Fitting a nanobody to an SCP2 domain

The site on this SCP2 domain-containing protein from Alcaligenaceae mixes two kinds of chemistry. Its helices present methionines, leucines and isoleucine, which favor burial, alongside lysines, arginines and an aspartate, which need water or a polar partner. A binder has to cover the first group without stranding the second.

Target sequence: MIDIQESLAQLPERFNKKLYFVQHAKRLNTRFLLVSGDASYRIQILEGKVAAVQTGPFIMGEWDFCIRADEDTWQIFWSPAPPPGYHDVMALSKARRMSIQGNIYPFMSNLLYFKELLSTVRHPGATK

Starting nanobody: QVQLVESGGGLVQAGGSLRLSCAASESSFRFLWMGWFRQAPGPEREFVATIFDDGERTYYRNSVKGRFTISRDNAKNTVYLQMNNMKPEDTAVYYCAAYGESDGGGGDYTQYWGQGTQVTVSS

Modelled complex:
């Protein structure tokens, strides 16, 4: 099992070195929540870089969208070899194990960016 | 190799309607979702709408909610976009998109794109 809070806090260091993704998303500015059971984390993207990661709870709802699942689902998602369908947010959303809520425009417009961003928690540099 | 082919674009007056269709070349290939993106003059392709393979769960860009309706015929592997009360800002090349497993298998997911169809809304 991973420490979700600690791993997400390392995103600025780990993800912002992935220059291909950062440079191709220079127009992406958004805040989103990652919700793991009762815990929530707000991740701010400025010009394609992870600028901040903050731990909830949040009283004022200042984010565009959220990706919600129980902790067990996130732990399987970030395991080294997830079962078929557990390695992808959209597949888990179809299975009703994750949900994507709110203004999903930034997420859907940048789907491969967010796939790489989230996979960075699993492995620095790439998804296998 | 799966290809997506759009049709139904054209010229419409503001307040009018158009219906876009997009069919996959292989009717048996299953996509998690199909949908539409658009590119106005400018650099970015923007999300418009998607529908999941259950035919029920849909997502829309906020500026088109209530005006556009996405629907899907799984037997024909075809997605439709009904665009009503169209505005000049809806003018764009509309691209069909789909999300599904890659052709090589292995359980990974990738995004497929059509070639686009022009939609022009005159004022």
């Amino acid at each position: 099992m991973i420490d979700i809070q600690e791993s997400l806090a390392q995103l600025p260091e780990r993800f912002n070195k992935k220059l291909y993704f950062v440079q191709h998303a220079k127009r992406l500015n958004t805040r989103f929540l990652l919700v793991s059971g009762d815990a929530s984390y707000r991740i701010q993207i400025l010009e394609g870089k992870v600028a901040a990661v903050q731990t909830g709870p949040f009283i004022m709802g200042e984010w565009d969208f959220c990706i919600r699942a129980d902790e067990d689902t996130w732990q399987i998602f970030w395991s080294p070899a997830p079962p078929p369908g557990y390695h992808d947010v959209m597949a888990l959303s179809k299975a009703r194990r994750m949900s994507i809520q709110g203004n999903i425009y930034p997420f859907m417009s940048n789907l491969l960016y967010f796939k790489e961003l989230l996979s960075t928690v699993r492995h620095p540099g790439a998804t296998k | 190799q799966v290809q997506l082919v759009e049709s139904g674009g054209g010229l419409v007056q503001a307040g009018g309607s158009l219906r876009l269709s997009c069919a996959a070349s292989e009717s048996s290939f299953r996509f998690l979702w199909m949908g539409w993106f658009r590119q106005a003059p400018g650099p970015e392709r923007e999300f418009v709408a998607t529908i999941f393979d259950d035919g029920e769960r849909t997502y829309y860009r906020n500026s088109v909610k209530g005006r556009f309706t996405i629907s899907r015929d799984n037997a024909k592997n075809t997605v439709y976009l009904q665009m009503n009360n169209m505005k000049p800002e809806d003018t764009a090349v509309y691209y069909c998109a789909a999300y599904g497993e890659s052709d090589g298998g292995g359980g990974d997911y990738t995004q497929y794109w059509g070639q686009g169809t022009q939609v022009t809304v005159s004022s």

All structures and changes in binding here come from computation, not measurement. Residues are numbered sequentially along each chain, not by an antibody scheme. Every mutation is in the nanobody, and each mutant is compared with the parent, the best design so far.

1. The binder's Tyr99, in CDR3, hydrogen-bonds to target Asp88 and packs against Asp88, Met90 and Leu111. Is Y99A predicted to retain less affinity than the parent? Result: Yes, far less. No reliable bound structure emerges. Alanine has neither the ring nor the hydroxyl, so it probably leaves both the greasy patch and the aspartate without a partner.

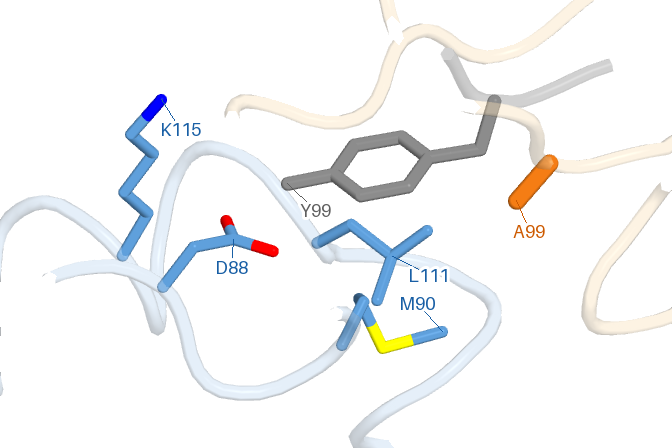
Y99A near target Asp88, Met90, Leu111 and Lys115, with the old side chain gray, the new one orange and target residues blue. Each close-up shows one of several predicted models, with close polar atoms joined by dashes; only those that persist from model to model count as bonds in the text.

2. In CDR2, Arg57 hydrogen-bonds to the backbone of target Ser93 and Lys94 and lies near the like-charged Arg96. If the binder carried R57Q/Y99M, replacing Tyr99 too, would predicted binding get stronger? Result: No, it would weaken sharply, and its placement is uncertain. Methionine cannot copy tyrosine's hydrogen bond, a plausible cause, though neither mutation is tested alone.

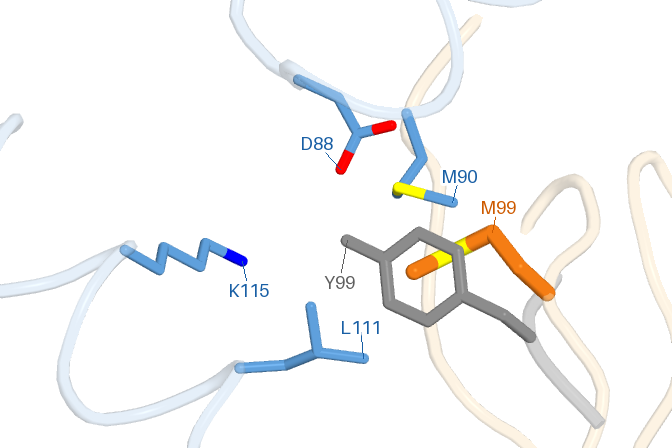
Y99M beside target Asp88, Met90, Leu111 and Lys115.

3. Leu32 in CDR1 rests on target Met90, Ala91 and Lys94. Tyr109 in CDR3 lies against target His87, Asp88 and Ala91, with a backbone hydrogen bond to Lys115. In which direction does L32V/Y109W push predicted binding? Result: Downward. The complex is not modelled with confidence; valine may be too short, tryptophan too bulky, or both.

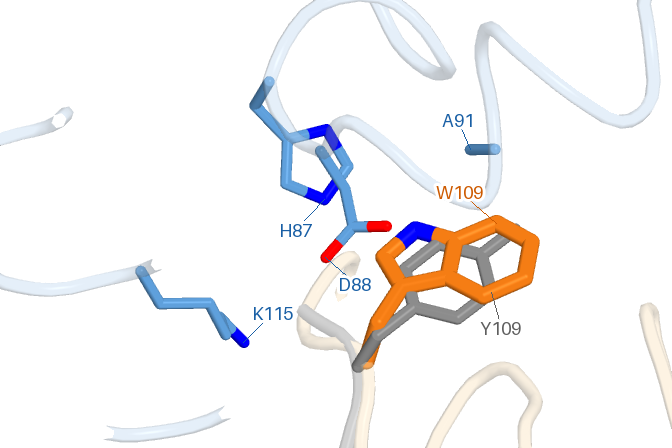
Y109W beside target His87, Asp88, Ala91 and Lys115.

4. R57E/Y99L reverses the charge near target Arg96 and replaces the ring on target Met90 and Leu111. Is this mutant expected to retain less affinity? Result: Yes, much less, with no dependable pose. Any attraction between glutamate and Arg96 evidently fails to rescue it, and the missing tyrosine is again a suspect.

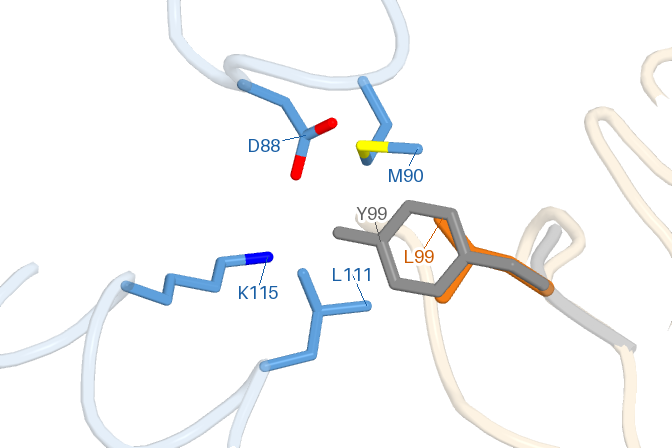
Y99L laid onto the parent's pose, with target Asp88, Met90, Leu111 and Lys115.

5. Y99R swaps the hydroxyl that bonds to target Asp88 for a positive group. Would modelled binding get stronger? Result: No, it would fall steeply, leaving no trustworthy structure. Arginine could in principle pair with Asp88, but it probably suits Met90, Leu111 and nearby Lys115 poorly.

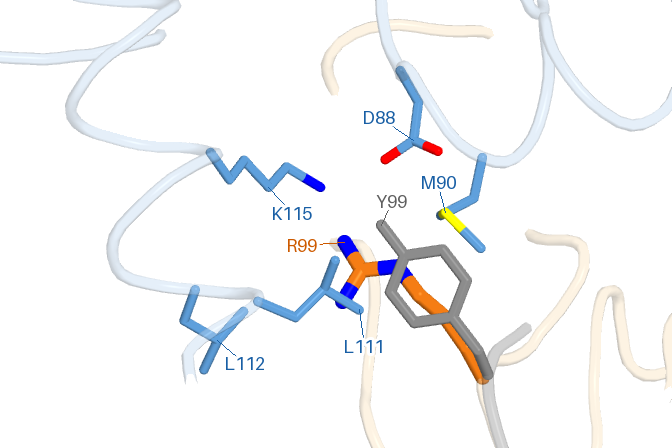
Y99R laid onto the parent's pose, with target Asp88, Met90, Leu111, Leu112 and Lys115.

6. Y109D puts a small acid in place of the ring covering target His87, Asp88 and Ala91. Which way does it push predicted binding? Result: Far downward. The new contacts are unclear, but the mutant likely loses packing while bringing a negative charge close to Asp88.

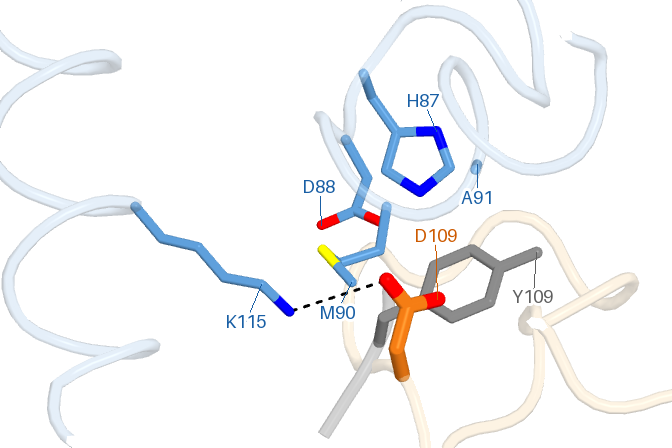
Y109D beside target His87, Asp88, Met90, Ala91 and Lys115.

7. Y109P replaces the same tyrosine, whose backbone bonds to target Lys115. Does the mutant retain less computed affinity? Result: Yes, it retains less, and its position is unresolved. Proline also gives up the aromatic packing; its lack of charge may explain why it costs less than aspartate.

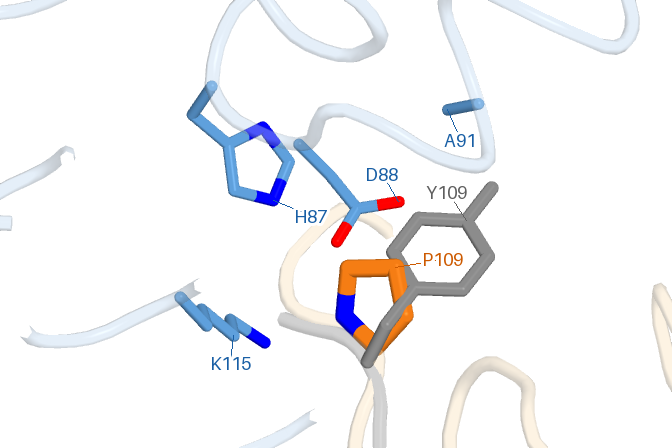
Y109P beside target His87, Asp88, Ala91 and Lys115.

8. Arg57 bonds to the target backbone near Arg96, while Asp108 in CDR3 forms a salt bridge with target Lys115. If the binder carried R57L/D108K, would predicted binding get stronger? Result: Yes, it would, and this mutant becomes the parent. Leu57 only grazes target Ser93 and Lys94, Lys108 brushes target His87, and the binder's Glu44 loses its salt bridge to target Arg27. These contacts do not explain the gain. Relief of repulsion from Arg96 might, but the two mutations are not separated.

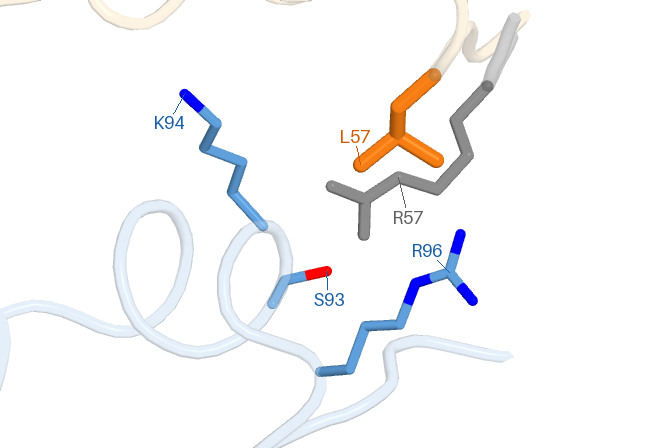
R57L beside target Ser93, Lys94 and Arg96.

9. Asp53 in CDR2 makes a salt bridge with target Lys94. In which direction does D53E push modelled binding? Result: Steeply downward, with no convincing pose. Glutamate keeps the charge and adds just one methylene, which suggests that the bridge, or the loop holding it, needs precise geometry.

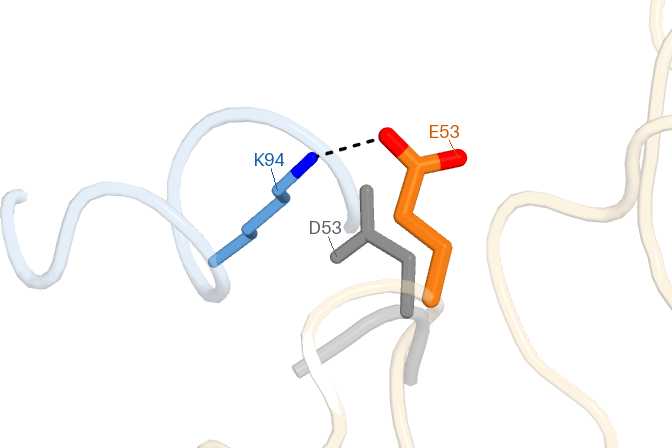
D53E beside target Lys94.

10. The parent's Lys108 makes only glancing contact with target His87. Is K108P predicted to retain less affinity? Result: No, it holds more, and becomes the parent. Pro108 has no lasting target contact, but its neighbor Tyr109 regains the backbone hydrogen bond to target Lys115. Proline may steady the loop, or simply remove a positive charge near that lysine.

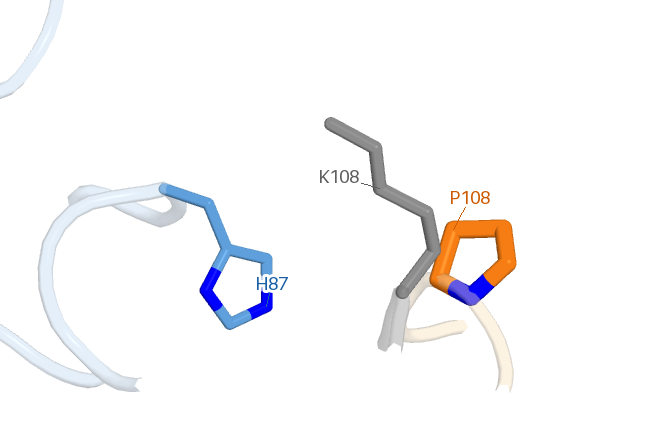
K108P beside target His87.

11. Tyr59 in CDR2 packs against target Met90 and Ile104. With Y59I, would computed binding get stronger? Result: No, it would weaken greatly. Ile59 keeps Ile104 but misses Met90. The binder's Phe47 also loses target Ile104, and Tyr99 loses a hydrogen bond it makes to target Lys115 in this parent. The longer ring seems necessary to span the patch.

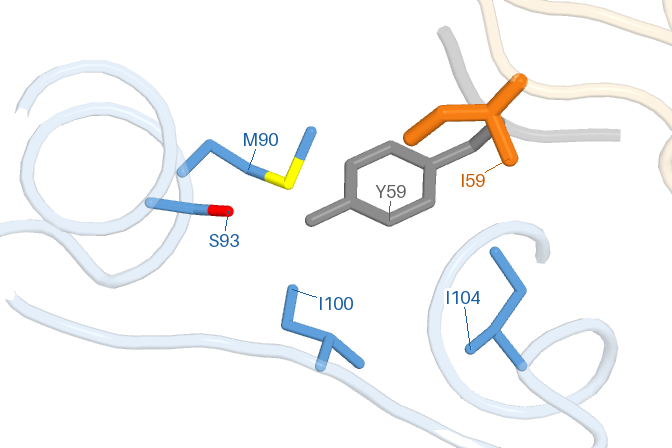
Y59I beside target Met90, Ser93, Ile100 and Ile104.

12. Trp33 in CDR1 sits on target Met90 and Met108, whereas Ser28 in CDR1 and Gly106 in CDR3 have no stable contacts. Which way does S28T/W33F/G106Y push predicted binding? Result: Far downward. Phe33 trades Met108 for Leu111, Tyr106 reaches target Pro82 and His87, and Thr28 stays free. Tyr109 gains a hydrogen bond to target Asp88, but Tyr99 loses that partner and Leu32 leaves Met90. The new contacts apparently cannot repay a disturbed center.

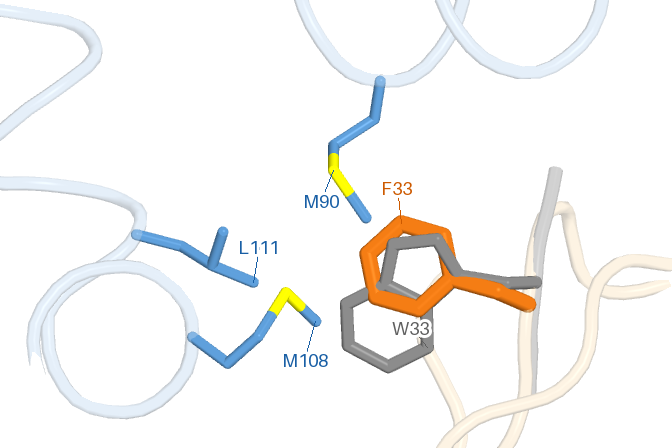
W33F beside target Met90, Met108 and Leu111.

13. L32E/Y99I alters two binder residues that share target Met90, one also touching Ala91 and Lys94, the other Asp88, Leu111 and Lys115. Is the mutant expected to retain less affinity? Result: Yes, far less, and no clear complex is predicted. Glutamate may put a charge against nonpolar surface, while isoleucine lacks tyrosine's ring and hydroxyl; either could be responsible.

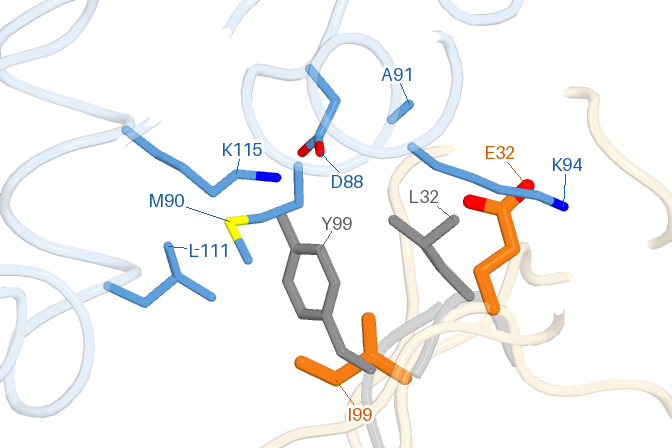
L32E and Y99I laid onto the parent's pose, with target Asp88, Met90, Ala91, Lys94, Leu111 and Lys115.

14. F29R/W33F/G106Y changes Trp33, on the two target methionines, along with Phe29 in CDR1 and Gly106, neither steadily touching the target. Would predicted binding get stronger? Result: No, it would drop sharply. Phe33 contacts target Met90, Met108 and Leu111, while Arg29 and Tyr106 find no partner, so contacts leave the loss unexplained. W33F and G106Y both recur from mutant 12, and neither can be singled out.

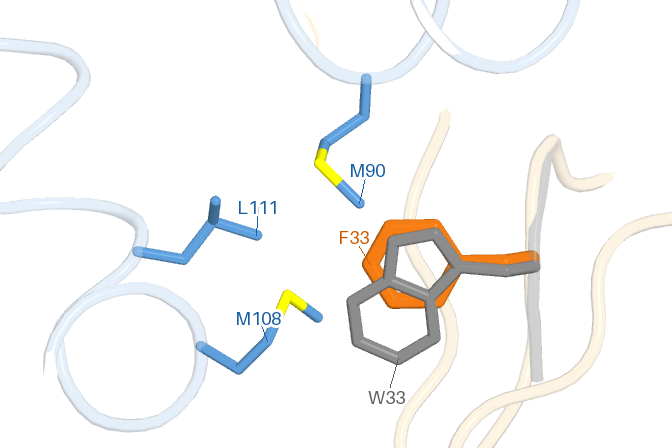
W33F among target Met90, Met108 and Leu111.

15. W33M/D53E replaces the indole on target Met90 and Met108 and the aspartate paired with target Lys94. In which direction does it push modelled binding? Result: Strongly downward, without a credible pose. D53E alone already causes a large predicted loss, so this says little about methionine at position 33.

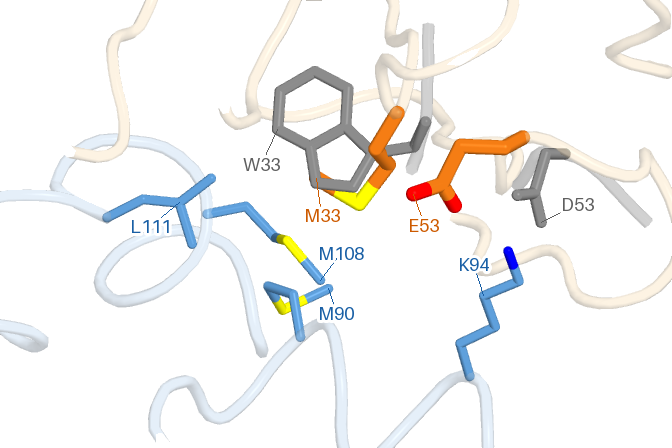
W33M and D53E beside target Met90, Lys94, Met108 and Leu111.

16. Binder Leu32 and Tyr59 both touch target Met90, and Tyr109 covers target His87 and Asp88. Does L32I/Y59V/Y109G retain less computed affinity? Result: Yes, much less, and its binding mode is uncertain. Removing two aromatic rings probably strips away too much packing, consistent with the single mutants at 59 and 109.

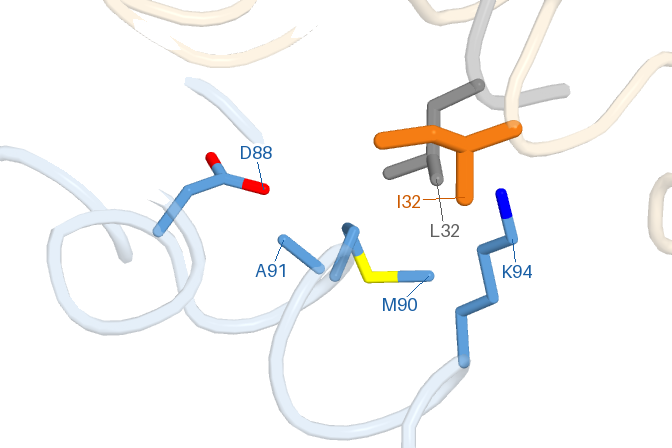
L32I beside target Asp88, Met90, Ala91 and Lys94.

17. In CDR3, Gly106 and Pro108 have no steady contacts, and Gln111 just skims target Leu111 and Leu112. If the binder carried G106D/P108D/Q111M, would predicted binding get stronger? Result: Yes, it would, and all three mutations are kept. Asp108 restores the salt bridge to target Lys115, Met111 packs against Leu112, and Asp106 lightly touches Lys128. The backbone of the binder's Gly107 also bonds to target His87. Acids near lysines and methionine against leucine are plausible gains, though their shares are unknown.

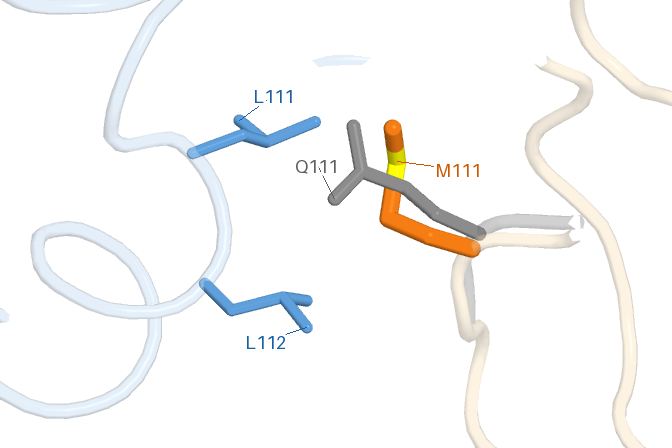
Q111M beside target Leu111 and Leu112.

Mutant 17 is the best design overall, with a confidently modelled interface and predicted binding far better than at the start. Its net changes are R57L/G106D/Q111M, since position 108 has returned to aspartate.

Final nanobody: QVQLVESGGGLVQAGGSLRLSCAASESSFRFLWMGWFRQAPGPEREFVATIFDDGELTYYRNSVKGRFTISRDNAKNTVYLQMNNMKPEDTAVYYCAAYGESDGGDGDYTMYWGQGTQVTVSS

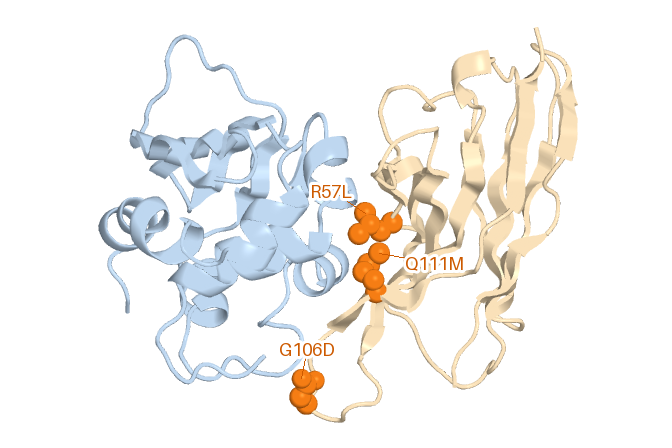
The final complex, with the target pale blue, the binder pale orange and side chains that differ from the start as orange spheres.

The predictions favor a binder that surrounds target Met90, Ile104, Met108 and Leu111 with large nonpolar side chains. Tyr99 has the strongest support: it combines packing with a hydrogen bond to target Asp88, and every mutant lacking it fares far worse. Tyr59 and Tyr109 also appear to need their rings, and the short Asp53 is preferred for target Lys94. Leu32 and Trp33 look worth keeping, although they change only alongside other residues. The framework's Phe37 and Phe47 cover target Met108 but are untested.

At the rim, the predictions favor combinations with a neutral leucine at binder position 57, near target Arg96, acids at 106 and 108, toward target Lys128 and Lys115, and methionine at 111, against target Leu112. They argue against shrinking the central aromatics, placing a charge at 99 or 109, or lengthening Asp53.